Client: My target is a DUF2845 domain-containing protein from Xanthomonadales, possibly just one domain of it.

Target sequence: MIRILPILLLTSLAMTANAQDPAAADTFEREALKALKAAHAAKKSVVIHIGGQTVAGGIKAIGPDSIIISNREHATIIVRRERIDAIEAD

Starting nanobody, numbered sequentially along the chain: QVQLVESGGGLVQAGGSLRLSCAASGIIVSFPEMAWYRQDPGKQRALVARIISSRSIKYDDSVKGRFTISRDNAKNTVHLQMNSLKPEDTAVYYCNAFDFDSRKDYWGQGTQVTVSS

Predicted complex (target, then binder):
Amino acid sequence: MIRILPILLLTSLAMTANAQDPAAADTFEREALKALKAAHAAKKSVVIHIGGQTVAGGIKAIGPDSIIISNREHATIIVRRERIDAIEAD
Amino acid sequence: QVQLVESGGGLVQAGGSLRLSCAASGIIVSFPEMAWYRQDPGKQRALVARIISSRSIKYDDSVKGRFTISRDNAKNTVHLQMNSLKPEDTAVYYCNAFDFDSRKDYWGQGTQVTVSS
Repeated sequence: MIRILPILLLTSLAMTANAQDPAAADTFEREALKALKAAHAAKKSVVIHIGGQTVAGGIKAIGPDSIIISNREHATIIVRRERIDAIEAD
Repeated sequence: QVQLVESGGGLVQAGGSLRLSCAASGIIVSFPEMAWYRQDPGKQRALVARIISSRSIKYDDSVKGRFTISRDNAKNTVHLQMNSLKPEDTAVYYCNAFDFDSRKDYWGQGTQVTVSS
């Protein structure tokens, strides 16, 4: 669920181990981007989970660090990609 | 160019059920949000149920537990299963589709639902 890097400072070994969980982080970021791109191309909606809240709508744009979502209530909702906890996409 | 066609309305006795269906006709693009609205004489249309996805559904409080909205994305159809109907559910029901890009609403011509005592 929440990934917390227990890095206080020391140099290589502990930080390398935590920073070297690339399979889990790489998998989420890769699959999330794939799902976002697919939904954007198909003009399908997504549900984005952020800090216990949800945002539902269509993807207007996918940037390097954010996405732009539109729904009936708001033409523009800017979501930082790093803050996304989960994505529901059909 | 886009047309929404409702079906499934009619006359039913209180306690009965109806299933409304709405299909888009013409050259069709997937719609991100679909909904059912109702209109009482002299009033504005009011939301009954809205669906963005199976995990993003909103119901008016008066129909919760009795009505179920669902959609079939492959056919661009939306359905409203109406159970335990009451006379106060009598209204014209409209299908709605909302396009997030153009921010344009599309409406059907409506279907009458009449629930007799």

Where is the site?

Consultant: It spans the target's strands around V47, G57, S70 and E88 and the neighbouring loops, including K43 to S45 and N71 to A75. Every structure and outcome here is computed rather than measured.

Client: Each step modifies the parent sequence, the best nanobody so far. What does I28T+S53M+N96D do?

Consultant: It is predicted to be neutral, so the parent stays. In CDR2, M53 packs against target S45, V46, V47 and D90, where serine made only glancing contact. T28 grazes target K43, and D96 turns a hydrogen bond to target R72 into a salt bridge. However, binder F100 loses packing, so gains and losses may cancel.

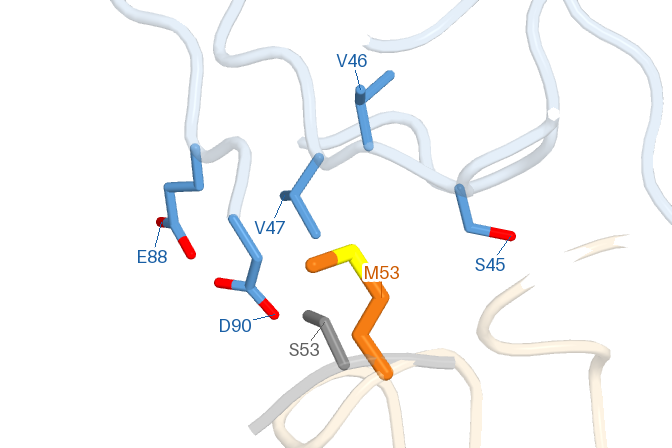
S53M beside target S45, V46, V47, E88 and D90, with the old side chain gray, the new one orange and the target blue. In every panel, a dashed line is a polar contact in that particular model; the discussion ignores those that don't recur across predictions.

Client: And D105F, in CDR3?

Consultant: Computed binding goes up, and this becomes the parent sequence. Aspartate's salt bridge to target R72 gives way to phenylalanine packing, and aromatic rings can lie well against arginine. Binder E33 and Y37 also gain hydrogen bonds to R72, which may contribute.

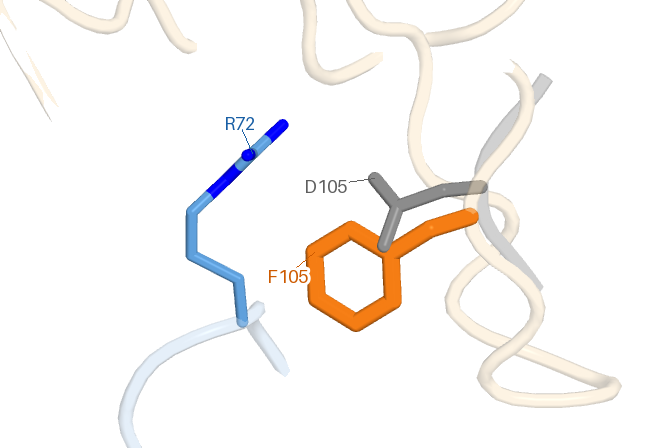
D105F next to target R72.

Client: What about R50N+R103I?

Consultant: The pair comes out behind in the prediction. In CDR2, N50 removes a like charge near target R72 but gives up a salt bridge to target E73. In CDR3, I103 still packs on target A75 but cannot make arginine's hydrogen bonds to target S70 and the N71 and R72 backbone. Either loss could be responsible.

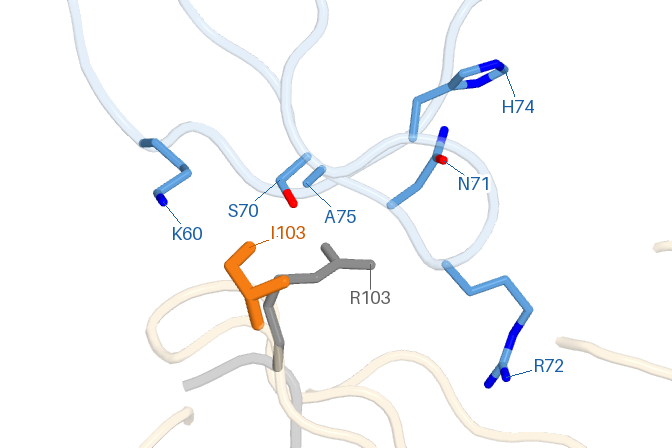
R103I with target K60, S70, N71, R72, H74 and A75.

Client: How does S53M+S56D+A97E fare?

Consultant: It is predicted to be beneficial, and all three swaps carry forward. The long, flexible M53 covers target S45, V46, V47, A89 and D90. D56 packs on target A56, which serine only brushed, while position 97 hardly reaches target R72 either way. The added CDR2 packing is a plausible cause, though this step isolates no swap.

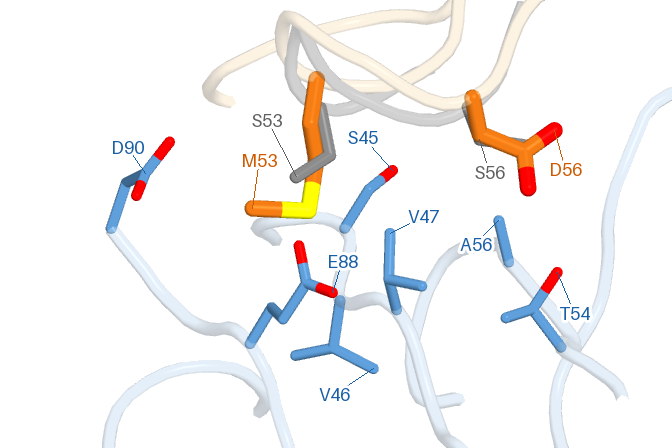
S53M and S56D near target S45, V46, V47, T54, A56, E88 and D90.

Client: What happens with I28T+P32A, in CDR1?

Consultant: Predicted binding is sharply reduced. Neither position had a steady contact, and afterwards A32 only grazes target S45. The loop appears to shift: binder F31 gains contacts with target K44 and S45, while binder V29 and S30 lose their packing on target K43 and K44. That does not clearly explain so large a drop.

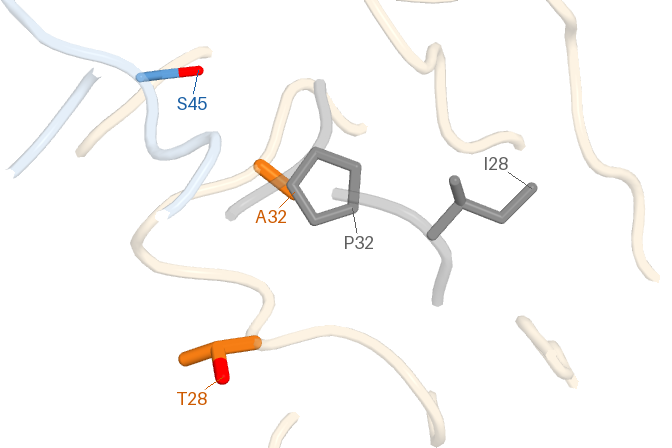
P32A and I28T, with target S45.

Client: And F105E?

Consultant: Computed binding goes down steeply, so F105 stays. Glutamate replaces ring packing with a salt bridge to target R72, but binder E33 loses its backbone-mediated hydrogen bonds with R72 and its packing on target N71. An attractive charge pair is evidently not enough in this parent.

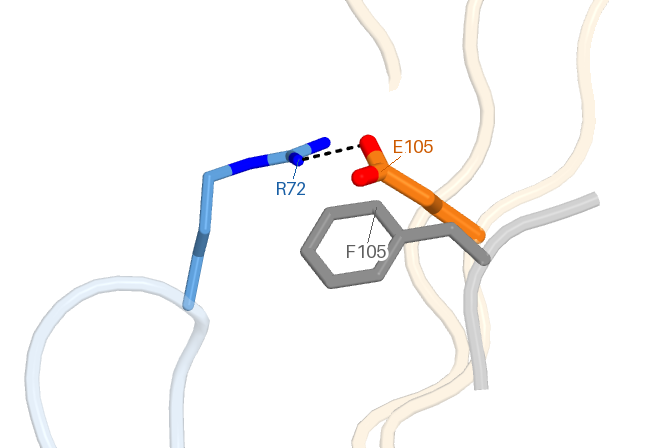
F105E beside target R72.

Client: What does P32A+E97A give?

Consultant: It comes out ahead in the prediction and becomes the parent sequence. A32 brushes target S45, and returning to A97 removes a faint contact with target R72. Binder I28 now packs on target K43, and binder S30 hydrogen-bonds to the backbone of target K43 and S45. Removing the rigid proline may let CDR1 settle there, but P32A also appeared in a deleterious pair, so it cannot take sole credit.

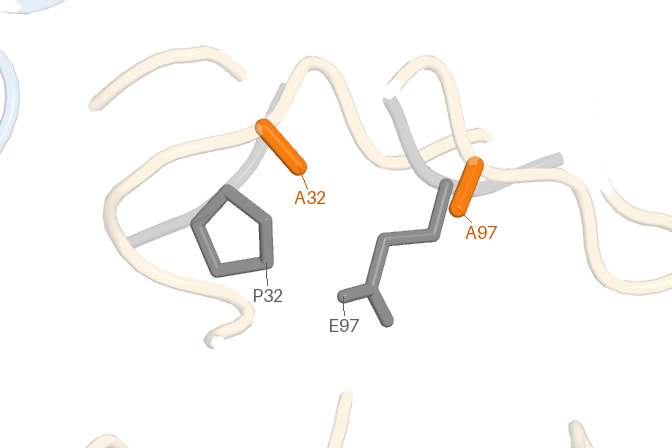
P32A and E97A, with no target residue close enough to be drawn.

Client: What if M53S restores the serine?

Consultant: That is predicted to be strongly deleterious. Methionine packs across target V46, V47, E88, A89 and D90, whereas serine hardly reaches the surface. This single swap shows that M53 matters in this parent, probably by covering a partly hydrophobic patch.

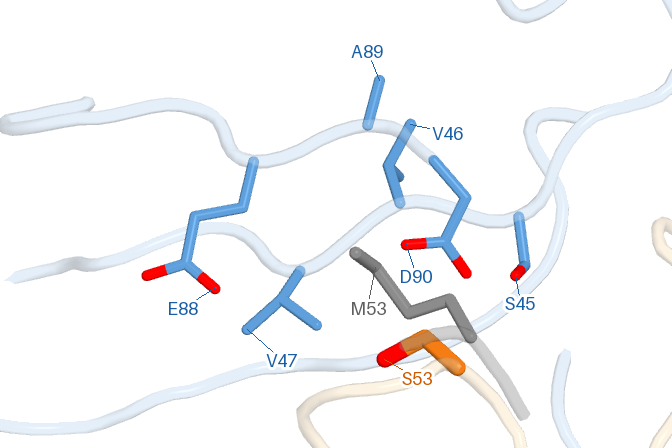
M53S with target S45, V46, V47, E88, A89 and D90.

Client: How about I28Y+R103S?

Consultant: It comes out far behind in the prediction, with no reliable placement on the target. In the parent, I28 packs on target K43, and R103 hydrogen-bonds to target S70 and the N71 and R72 backbone. Serine is probably too short for that job, though the bulkier tyrosine could also interfere.

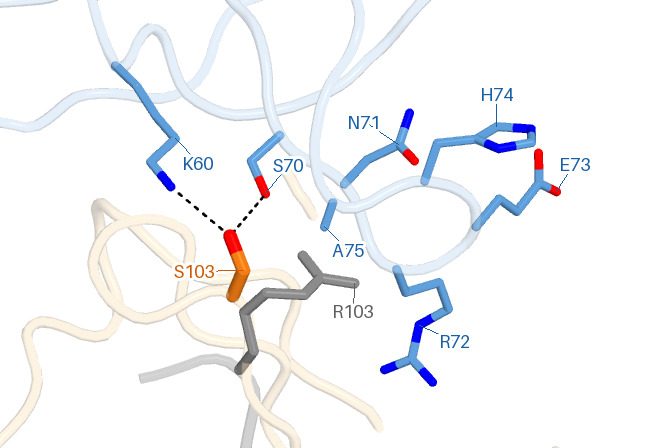
R103S with target K60, S70, N71, R72, E73, H74 and A75.

Client: And I52M alone?

Consultant: Predicted binding is greatly reduced, and the binding position becomes uncertain. In CDR2, I52 packs on target A56. Methionine is also hydrophobic, but longer and unbranched, so I infer that shape matters here.

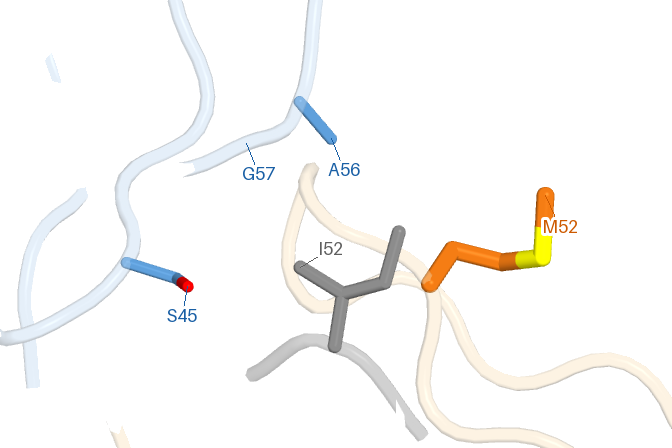
I52M laid onto the parent's pose, near target S45, A56 and G57.

Client: What comes of E33T+S54R+D101G?

Consultant: The set is predicted to be highly deleterious, leaving no trustworthy arrangement of the complex. In the parent, E33 forms a salt bridge with target R72, S54 hydrogen-bonds to target D90, and D101 pairs with target K43. Threonine and glycine cannot form those salt bridges, and arginine is far larger than serine, but their shares cannot be separated.

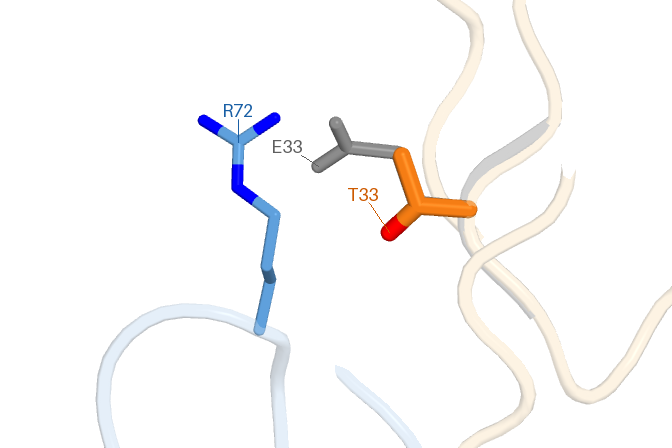
E33T laid onto the parent's pose, beside target R72.

Client: What about A32L+E33D+F98D?

Consultant: Computed binding goes down heavily, and the nanobody has no dependable placement. The parent's E33 and F98 both pack on target R72. Aspartates suit its charge, but shorten the reach at 33 and remove the ring at 98. Leucine also adds bulk where A32 skims target S45. Any of these might be the cause.

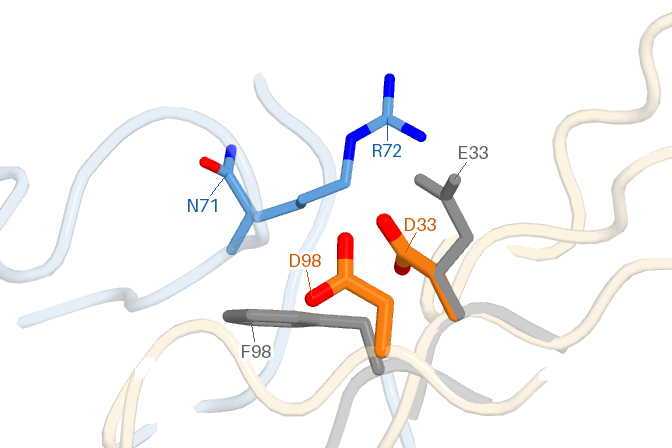
E33D and F98D laid onto the parent's pose, with target N71 and R72.

Client: And S30I+F100T+R103K?

Consultant: Predicted binding is much reduced, again without a clear pose. The parent's S30 hydrogen-bonds along the target's K43 to S45 loop, F100 lies on target G57, G58 and N71, and R103 bonds to target S70 through R72. The swaps remove a hydroxyl, a flat ring and arginine's branched hydrogen-bonding head, each a plausible loss.

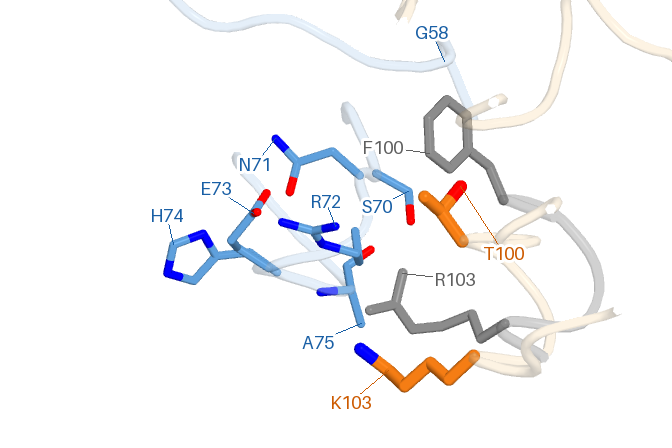
F100T and R103K laid onto the parent's pose, with target G58, S70, N71, R72, E73, H74 and A75.

Client: How does I28M+F31Y do?

Consultant: It falls far behind in the prediction. M28 packs on target K43 as isoleucine did. Y31 keeps phenylalanine's contacts with target K43 and G58, but trades packing on target I59 for a hydrogen bond to its backbone. Burying a hydroxyl may be costly, though these modest changes leave the size of the drop unexplained.

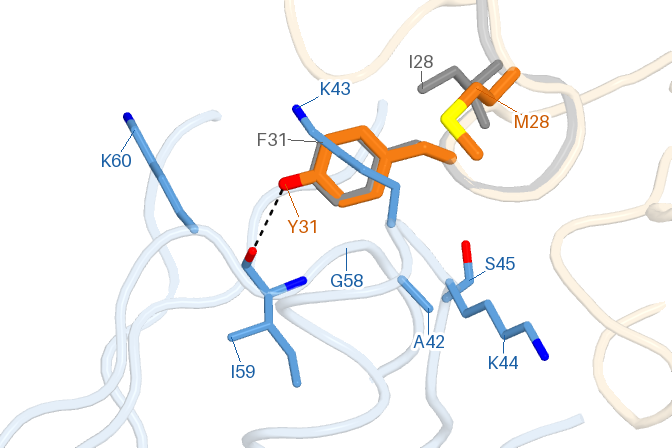
F31Y and I28M with target A42, K43, K44, S45, G58, I59 and K60.

Client: What does D56S+F105Y do?

Consultant: The pair is predicted to be markedly deleterious. Serine only brushes target V47 and A56, whereas D56 packs on the latter. Y105 packs on target R72 just as phenylalanine does. The visible loss is at 56, but the added hydroxyl at 105 cannot be ruled out.

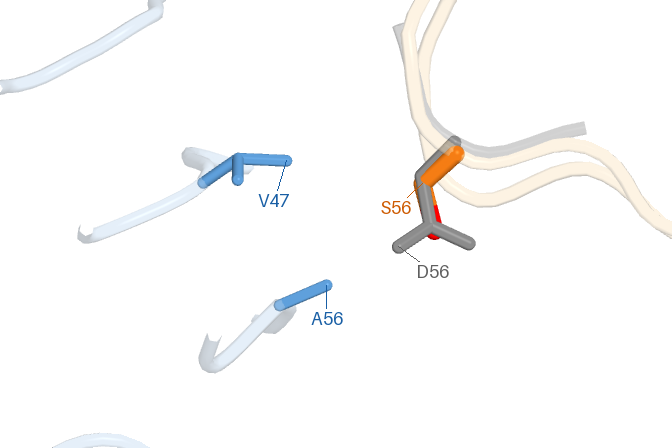
D56S near target V47 and A56.

Client: And F98Y, in CDR3?

Consultant: Computed binding goes down substantially. Tyrosine keeps the packing on target R72, extends it to target S70 and N71, and hydrogen-bonds to S70. Yet binder S30, F31 and R55 lose packing on target K44, I59 and E88, respectively. Accommodating the hydroxyl may shift the nanobody at the expense of other contacts.

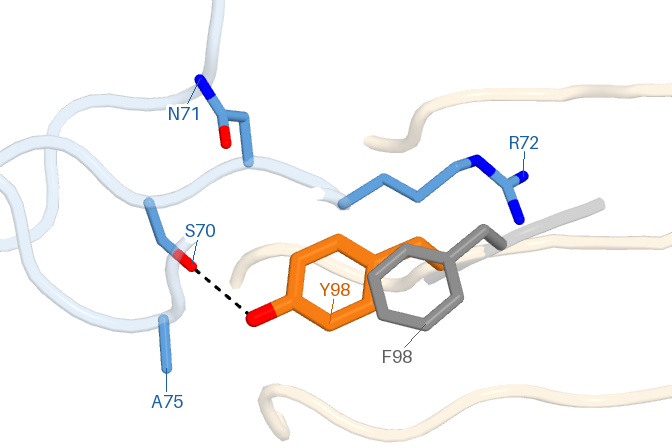
F98Y with target S70, N71, R72 and A75.

Client: What does F105E do in the current parent?

Consultant: Predicted binding is improved, and the swap is kept. Glutamate again trades packing for a salt bridge to target R72. This time binder N96 gains a hydrogen bond to R72, and binder R103 gains one to the target H74 backbone. The earlier parent had P32 and E97, so a different CDR1 shape or the removal of an acid near R72 may explain the reversal.

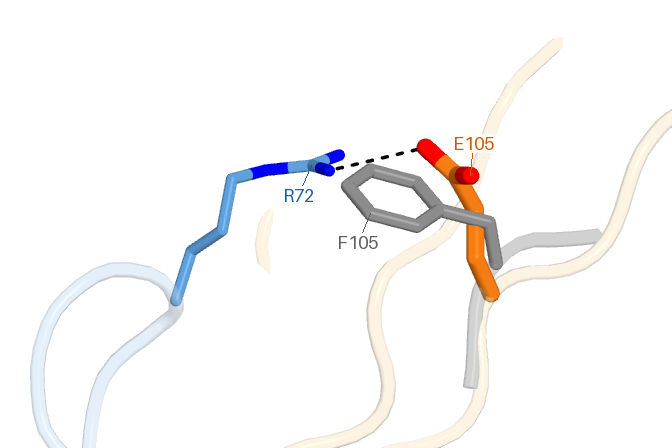
F105E next to target R72.

Client: Which design is best overall?

Consultant: That one, carrying P32A+S53M+S56D+D105E relative to the start. It comes out far ahead of the starting nanobody in the prediction, with a confidently modelled interface.

Final sequence: QVQLVESGGGLVQAGGSLRLSCAASGIIVSFAEMAWYRQDPGKQRALVARIIMSRDIKYDDSVKGRFTISRDNAKNTVHLQMNSLKPEDTAVYYCNAFDFDSRKEYWGQGTQVTVSS

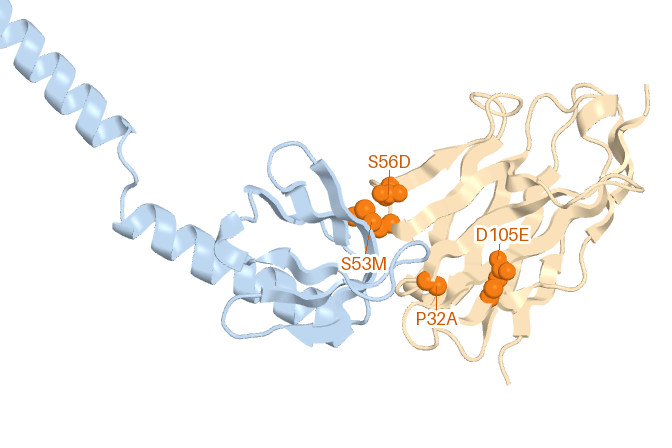
The whole final complex, with the target pale blue, the binder pale orange and side chains that differ from the start as orange spheres.

Client: So what does this target want from a binder?

Consultant: The predictions favor surrounding target R72 with binder E33, N96, F98 and E105, combining charge, hydrogen bonding and ring packing, while binder R103 bonds along the same loop. Glutamate at 105 is favored only in the background with A32 and A97.

In CDR2, they favor methionine at 53 over the target's V46, V47 and A89 patch and branched isoleucine at 52 against target A56. Binder D56 packs alongside, S54 hydrogen-bonds to target D90, and R55 pairs with target E88. Binder I28 and S30 follow the target's K43 to S45 loop, F31 and F100 lie over the target's G57 to K60 stretch, and D101 pairs with target K43 and K60.

The clearest swaps to avoid, each deleterious alone in the predictions, are M53S, I52M and F98Y. Replacing binder E33 or R103 also looks unfavorable, though always alongside other swaps. Overall, the predictions favor side chains that fit without disturbing the surrounding contacts, since an extra hydrogen bond or salt bridge does not guarantee a gain.